# Nanobody substitutions against a bacterial acyl-CoA thioesterase

Target, a bacterial acyl-CoA thioesterase: MARFSISDRVRWSDCDPLGIIHYSTYLRLFEVAEHEMFRACGLPYETLRKTGGVWLPRKALQAEFHSPAEMDEAVEIEAWFSHLGTTSLTMRFEVYREEDRVHRASGSLTVVCVSKETMAKYPLPEDVREKIARFVEP

Starting nanobody, numbered sequentially along its chain: EVKLVESGGGLVQPGGSLRLSCAASGSLSNFLVIGWYRQTPGKQRDLVADITSRGSTNYGDSVKGRFTISRDNTKNTVYLQMNSLKPEDTAVYYCYGLGTDTQHYWGQGTQVTVSS

Predicted structure:
Amino acid sequence: MARFSISDRVRWSDCDPLGIIHYSTYLRLFEVAEHEMFRACGLPYETLRKTGGVWLPRKALQAEFHSPAEMDEAVEIEAWFSHLGTTSLTMRFEVYREEDRVHRASGSLTVVCVSKETMAKYPLPEDVREKIARFVEP
Amino acid sequence: EVKLVESGGGLVQPGGSLRLSCAASGSLSNFLVIGWYRQTPGKQRDLVADITSRGSTNYGDSVKGRFTISRDNTKNTVYLQMNSLKPEDTAVYYCYGLGTDTQHYWGQGTQVTVSS
Repeated sequence: MARFSISDRVRWSDCDPLGIIHYSTYLRLFEVAEHEMFRACGLPYETLRKTGGVWLPRKALQAEFHSPAEMDEAVEIEAWFSHLGTTSLTMRFEVYREEDRVHRASGSLTVVCVSKETMAKYPLPEDVREKIARFVEP
Repeated sequence: EVKLVESGGGLVQPGGSLRLSCAASGSLSNFLVIGWYRQTPGKQRDLVADITSRGSTNYGDSVKGRFTISRDNTKNTVYLQMNSLKPEDTAVYYCYGLGTDTQHYWGQGTQVTVSS
């Protein structure tokens, strides 16, 4: 399966005083990758938030830091859906230094589908499932 | 029980053609996406082609322009037309589907060998 990816750059504001990426920057990188992956599925965020009367609150976030990225470094963020459930989605992220593919970080984000009306778990709308299906890890 | 059964593999000369078939035991509407992966010895499975329930197609870079995926909903069968075959297309070809039940389905595979 070809994985979706984006490129980004570690910014001045992303770093601690020593010029090393702050760990919280990975949340920004994961979110941009997530949004762009959904856009590639035909579900830009505005469309996604309106679909089927549902909301996708974050349930779990995990990250592992393998090596420190530095200010002004170009990174590549790979993203895919590692699990499609009836009421949940898990996304995975891998971050590499773009120049030479040194592994910087890994991430995992799980969202749960809930009804906006009841706030209870609700099946992912069929349109959403159909559009993301080819990005789900086989 | 949901099953995917491949057929149409075999030996063919470079430049030749083959058509693979993947017959589903139930309706193709039970799959969000269905298609083909291939595996060469010592390597990971690679996407060859897939098609969604709405007919949107996707192809691996190495097969674009040479392979065509299609579906026949009345026969519940997905086809892979392989033209201009090359030795590097030699692999076991697997039918794969992601069901509306969120389950993953794999066929047993069919061997395609491209050799003079």

All structures and binding effects described here were computed, and none was measured experimentally.

## 1. p.Asp50Thr

Scored the p.Asp50Thr mutant; predicted verdict, detrimental. Asp50 in CDR2 had formed a salt bridge with target Arg134, whereas the neutral threonine made no lasting contact. Binder Ser56 also lost its hydrogen bonds to Arg134, and binder Leu32 its packing on target Ala133. The carboxylate may have held the arginine in place for its neighbors. The starting sequence remained the working design.

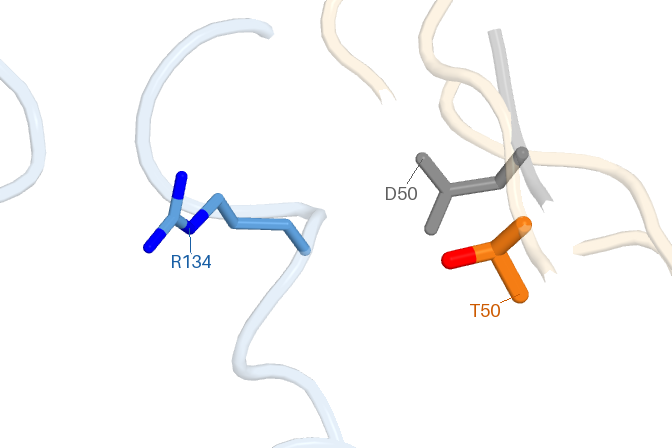
Close-up of p.Asp50Thr and target Arg134, with the old side chain gray, the new one orange and target residues blue. These views use one predicted model apiece and draw its polar contacts as dashes; only those that persist from model to model count as bonds in the text.

## 2. p.Thr102Val

If I had to sum up the prediction for p.Thr102Val in a word, it would be neutral. In CDR3, threonine and valine both rested against target Leu84 and Gly85. Replacing the hydroxyl with a methyl preserved the shape, suggesting that the hydroxyl had contributed little. The substitution was not kept.

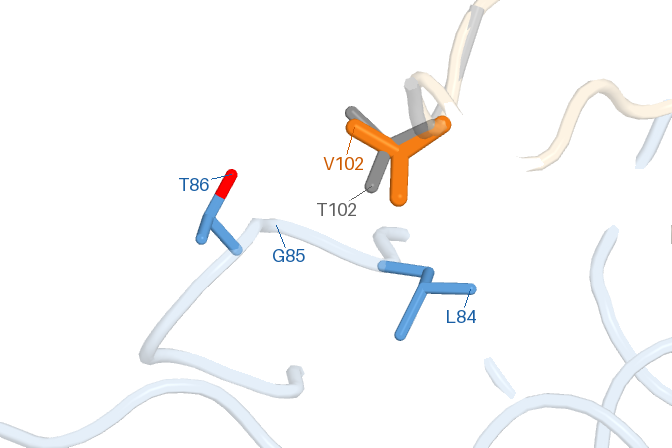
p.Thr102Val with target Leu84, Gly85 and Thr86.

## 3. p.Leu32Ile

Mutant p.Leu32Ile was annotated as affinity-lowering in the model. Like leucine, isoleucine at this CDR1 position lay against Arg129, Glu130 and Ala133 of a target helix. Binder Ser53 even gained a hydrogen bond to Glu130, and binder Arg54 packed against that glutamate. These contacts did not explain the decline, though branching nearer the backbone may have fitted less well. Leu32 stayed.

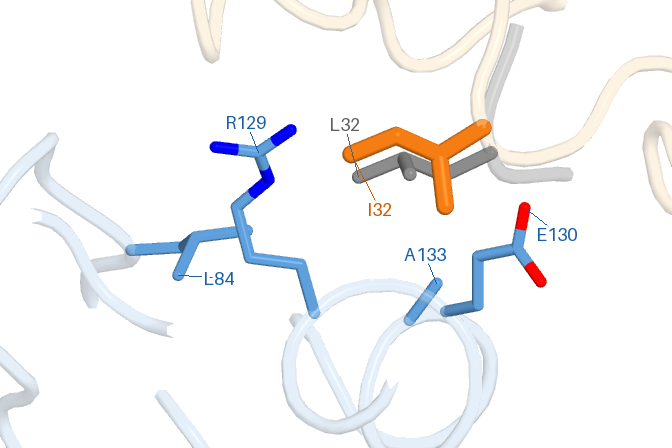
p.Leu32Ile with target Leu84, Arg129, Glu130 and Ala133.

## 4. p.Thr102Asn

The computed verdict on p.Thr102Asn was beneficial. Where threonine had only packed, asparagine kept the contact with target Leu84 and hydrogen-bonded to both the Gly85 backbone and Arg129. An amide can donate and accept hydrogen bonds, which probably let it use partners that threonine and valine had left unengaged. Although binder Arg54 came close to the like-charged target Lys131, this mutant became the working design.

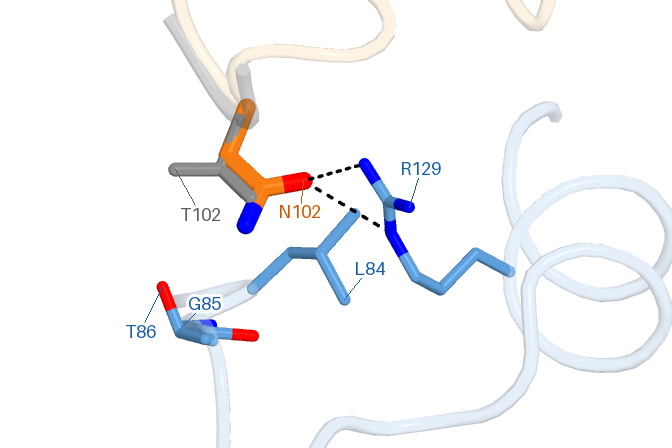
p.Thr102Asn with target Leu84, Gly85, Thr86 and Arg129.

## 5. p.Asp50Tyr

In short, p.Asp50Tyr was predicted to be much worse. The acid that paired with target Arg134 gave way to a bulky, uncharged ring, and the nanobody could no longer be placed reliably. As with threonine, the missing charge was a likely cause, perhaps compounded here by crowding. Asp50 was retained.

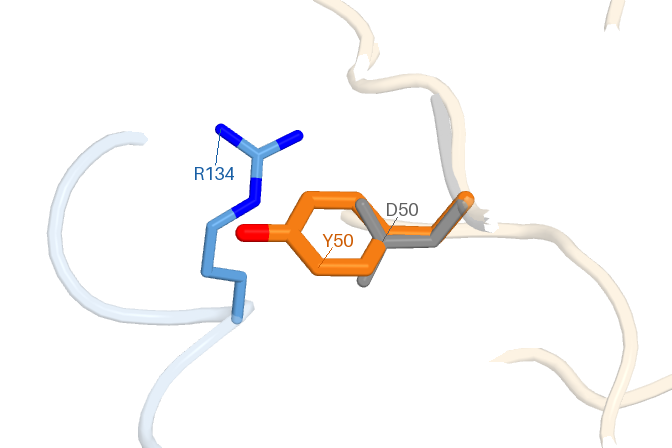
p.Asp50Tyr laid onto the earlier design's pose, with target Arg134.

## 6. p.Ile51Gly

The p.Ile51Gly mutant was annotated as sharply lowering predicted affinity. Ile51 in CDR2 had only grazed target Arg134, and glycine made no stable contact. Binder Arg54 also lost its salt bridge to target Asp127. Since this isoleucine usually faces into a nanobody's core, removing its side chain may have loosened the whole loop. The substitution was dropped.

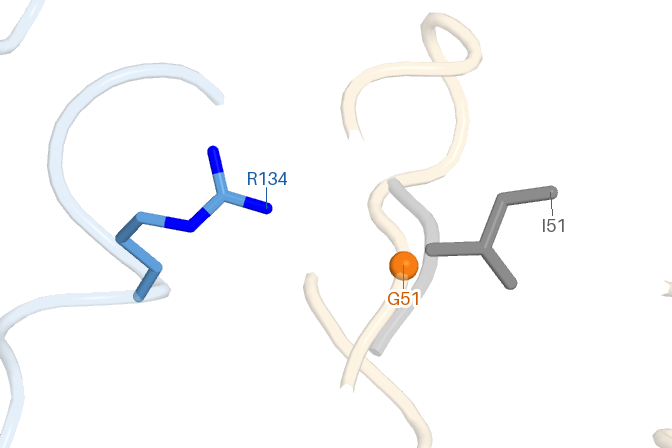
p.Ile51Gly with target Arg134.

## 7. p.Leu32Asp

Scored p.Leu32Asp; predicted verdict, severely detrimental. Leucine had covered target Arg129, Glu130 and Ala133, but aspartate left the model without a trustworthy binding orientation. Despite the nearby arginine, the site probably favored nonpolar contact with the alanine and the carbon stems of the charged residues, and an acid could also have repelled Glu130. The working design kept Leu32.

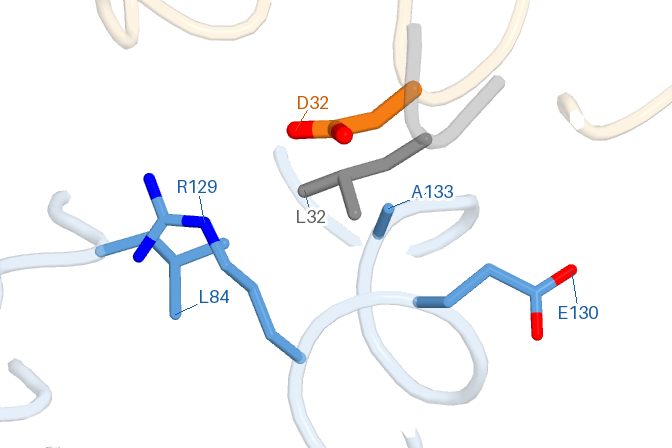
p.Leu32Asp with target Leu84, Arg129, Glu130 and Ala133.

## 8. p.His104Ala

My summary of the prediction for p.His104Ala was far worse. His104 in CDR3 had packed against target Pro138. Alanine still touched the proline, and binder Tyr37 gained contact with target Met1, so the contacts alone did not account for so large a drop. A methyl group presumably offered the proline much less surface than an imidazole ring. Histidine was kept.

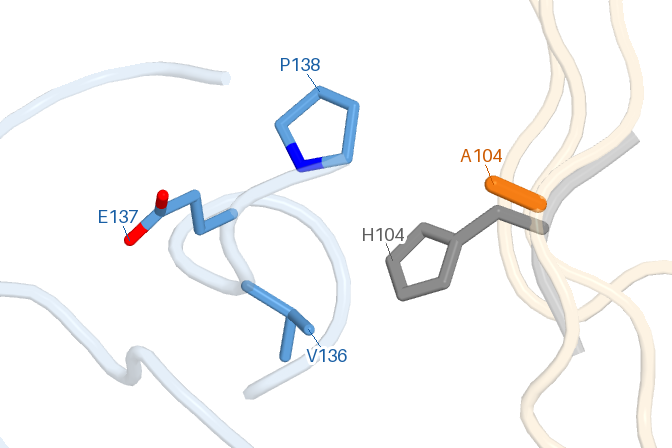
p.His104Ala with target Val136, Glu137 and Pro138.

## 9. p.Asp50Gly

Mutant p.Asp50Gly was annotated as strongly affinity-lowering in the model. Deleting the side chain removed the acid that paired with target Arg134, and no dependable complex emerged. Small, medium and large neutral replacements had now all fared worse, pointing to charge more than size as the requirement. Asp50 stayed.

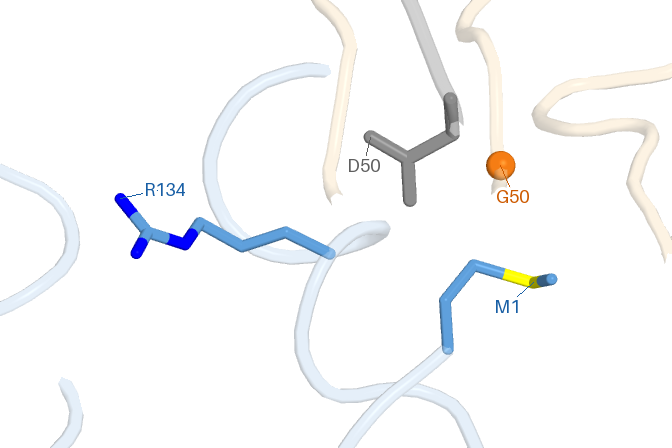
p.Asp50Gly with target Met1 and Arg134.

## 10. p.Thr57Ile

For p.Thr57Ile, the computed verdict was beneficial. Both the old and new CDR2 residues merely brushed target Arg134, so direct contacts did not explain the gain. Isoleucine is branched like threonine but larger and nonpolar, and it may have steadied this stretch of the nanobody. It joined Asn102 in the working design.

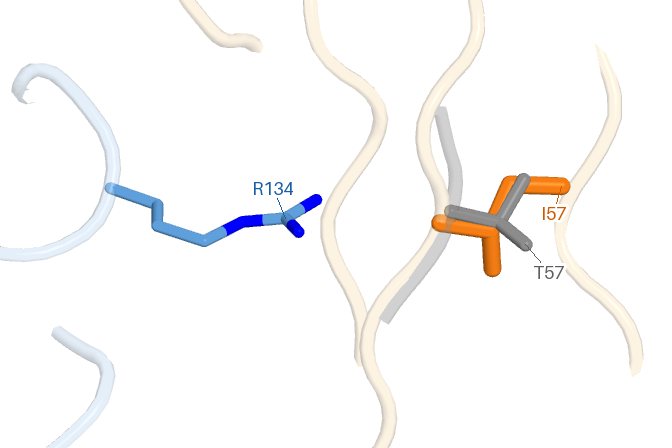
p.Thr57Ile with target Arg134.

## 11. p.Ser56Thr

Put briefly, p.Ser56Thr was predicted to be much worse. Ser56 in CDR2 had hydrogen-bonded to target Arg134 through both its backbone and its side chain. Threonine also carries a hydroxyl, yet it held no persistent contact. Its extra methyl may have disturbed the geometry those bonds needed. The substitution was not carried forward.

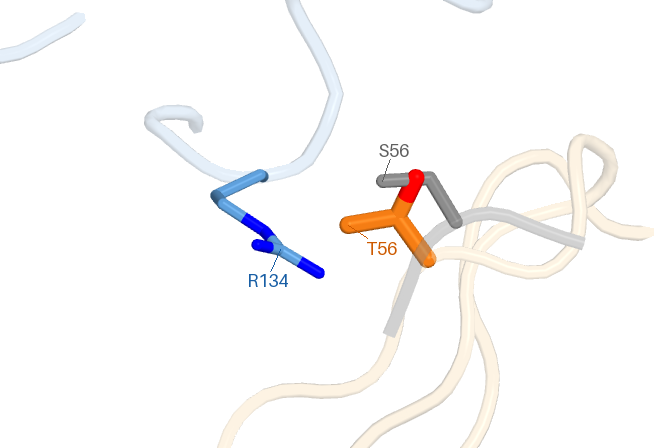
p.Ser56Thr with target Arg134.

## 12. p.His104Leu

The annotation for p.His104Leu was a large loss of predicted affinity. Histidine had lain against target Pro138, while the leucine mutant could not be positioned with confidence. Together with the alanine result, this suggested that nonpolar bulk was no substitute for the flat ring or its polar nitrogens. His104 remained.

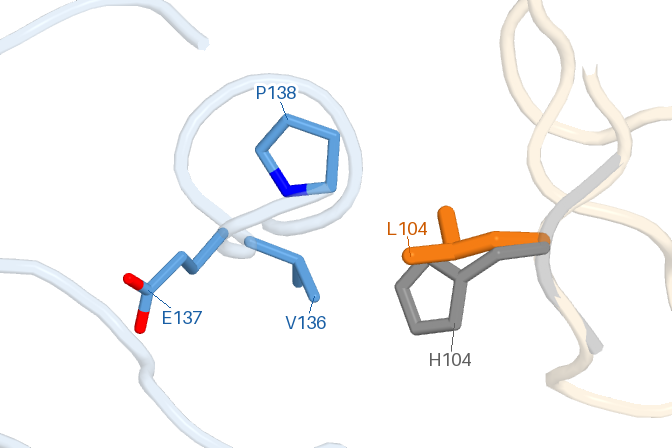
p.His104Leu laid onto the earlier design's pose, with target Val136, Glu137 and Pro138.

## 13. p.Tyr96Phe

Scored p.Tyr96Phe; modelled verdict, highly detrimental. Tyr96 in CDR3 had also packed on target Pro138. Phenylalanine lacks only the hydroxyl, yet the binding arrangement became uncertain. No hydrogen bond from that hydroxyl to the target had been evident, so its role was unexplained, though it might have supported the nanobody's own structure. Tyrosine was retained.

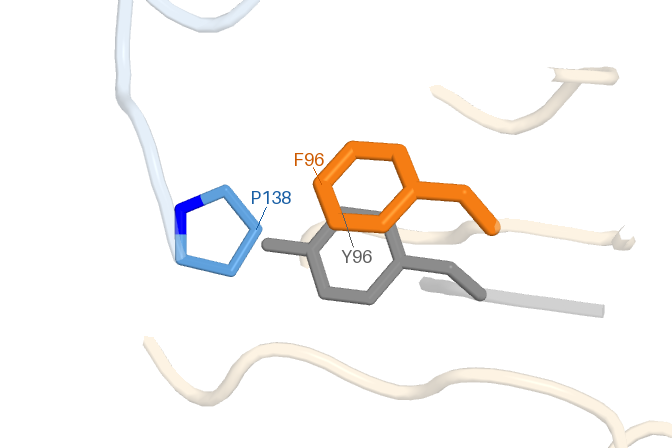
p.Tyr96Phe with target Pro138.

## 14. p.Gly99Asn

In a word, the prediction for p.Gly99Asn was worse. Gly99 in CDR3 had been in faint contact with target Arg129, and asparagine found no steady partner on the target. Glycine may have allowed a backbone shape that a residue with a side chain adopted less easily. The working design was unchanged.

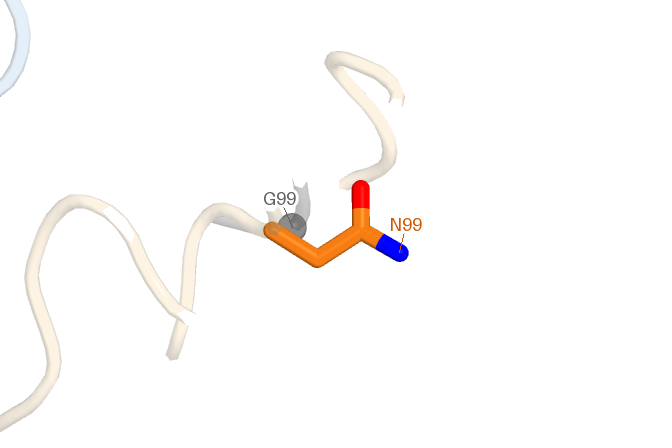
p.Gly99Asn, with no target residue close enough to be drawn.

## 15. p.Leu32Trp

Mutant p.Leu32Trp was annotated as greatly lowering computed affinity. Tryptophan kept leucine's contacts and reached target Glu126, while binder Ser53 and Arg54 gained contacts with Glu130. However, CDR3 lost the hydrogen bonds from the Thr100 backbone to target Arg129 and from Asn102 to the target Gly85 backbone. The large ring seemed to have won extra packing at the neighboring loop's expense. Leucine stayed, having outperformed isoleucine, aspartate and tryptophan.

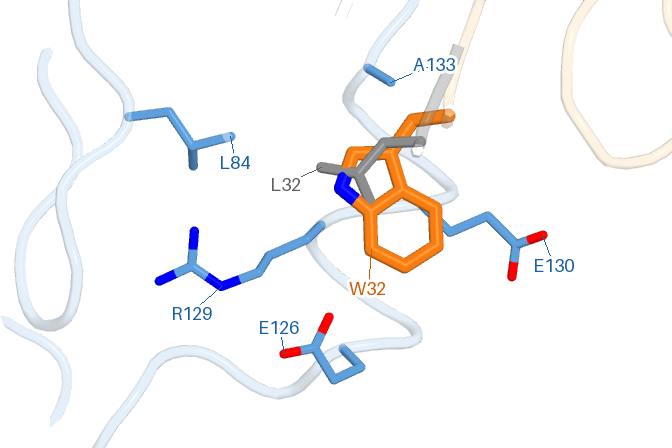
p.Leu32Trp with target Leu84, Glu126, Arg129, Glu130 and Ala133.

## 16. p.Thr100Val

The predicted verdict on p.Thr100Val was detrimental. This CDR3 residue hydrogen-bonded to target Arg129 through its backbone, and valine preserved the bond, leaving the decline unexplained by contacts. The threonine hydroxyl may have helped shape the loop or suited its exposure to water. Thr100 was kept.

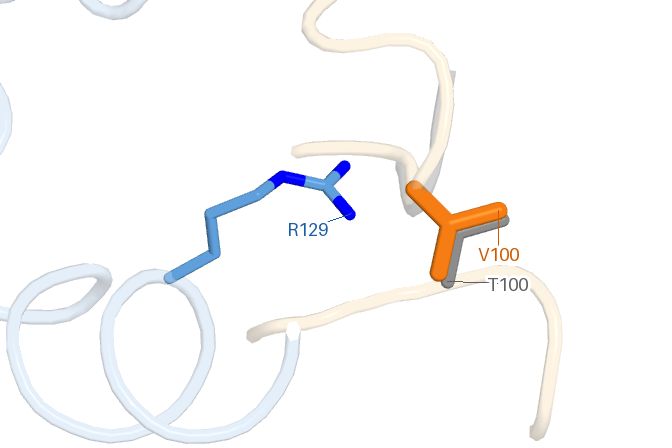
p.Thr100Val with target Arg129.

## 17. p.Val33Leu

If I had to sum up the prediction for p.Val33Leu, it would be better. Val33 in CDR1 had packed on target Ala133, and the longer leucine reached Arg134 as well. Binder Thr52 gained a hydrogen bond and packing with target Glu130, and Arg54 packed there too, although binder Leu32 lost touch with Ala133. The added reach probably seated the loops more closely along the helix. This substitution was kept.

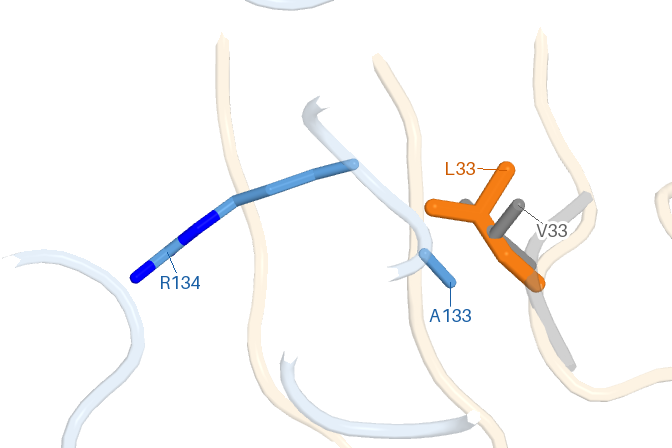
p.Val33Leu with target Ala133 and Arg134.

## The resulting design

The best design carried p.Val33Leu/p.Thr57Ile/p.Thr102Asn. It was predicted to bind far better than the starting nanobody, and its interface was modelled with confidence.

Final sequence: EVKLVESGGGLVQPGGSLRLSCAASGSLSNFLLIGWYRQTPGKQRDLVADITSRGSINYGDSVKGRFTISRDNTKNTVYLQMNSLKPEDTAVYYCYGLGTDNQHYWGQGTQVTVSS

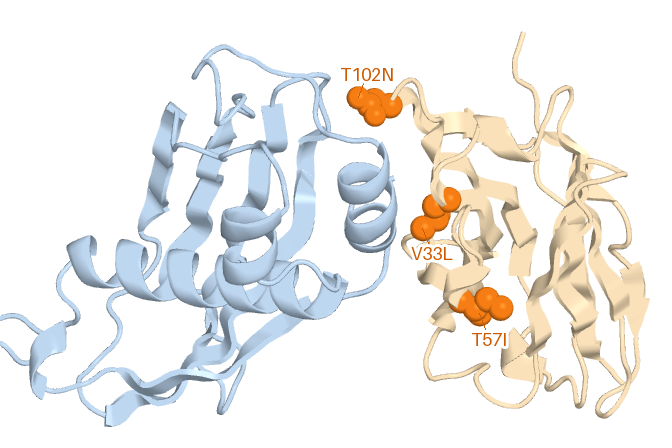
The whole final complex, with the target pale blue, the binder pale orange and the side chains that differ from the start shown as orange spheres.

## What the predictions favored

Along the target helix bearing Arg129, Glu130, Ala133 and Arg134, the predictions favored medium-sized nonpolar side chains, namely leucines at binder positions 32 and 33. Binder Leu98, which was never varied, covered target Ala133 and Val136. Hydrogen bonds flanked this packing, from binder Thr52 to Glu130 and from the Thr100 backbone to Arg129. At binder position 102, an amide linking the target's Gly85 backbone and Arg129 did better than packing alone.

Target Pro138 was surrounded by the rings of binder Tyr37, Tyr96, His104 and Trp106, with Tyr37 also hydrogen-bonding to the target Met1 backbone. Of these, positions 96 and 104 were varied, and they favored the original tyrosine and histidine.

In CDR2, the predictions favored an acid at position 50 and serine at 56. Both engaged target Arg134 in earlier models, although neither was a steady contact in the final one. Binder Ile51, Ile57 and Gly99 were preferred despite scant contact, possibly for structural reasons.

The changes to avoid were neutralizing Asp50, placing an acid, a large ring or isoleucine at position 32, making position 104 aliphatic, removing the Ile51 side chain and giving Gly99 an asparagine side chain. Even adding a methyl to Ser56 or losing the hydroxyl of Tyr96 or Thr100 lowered predicted binding.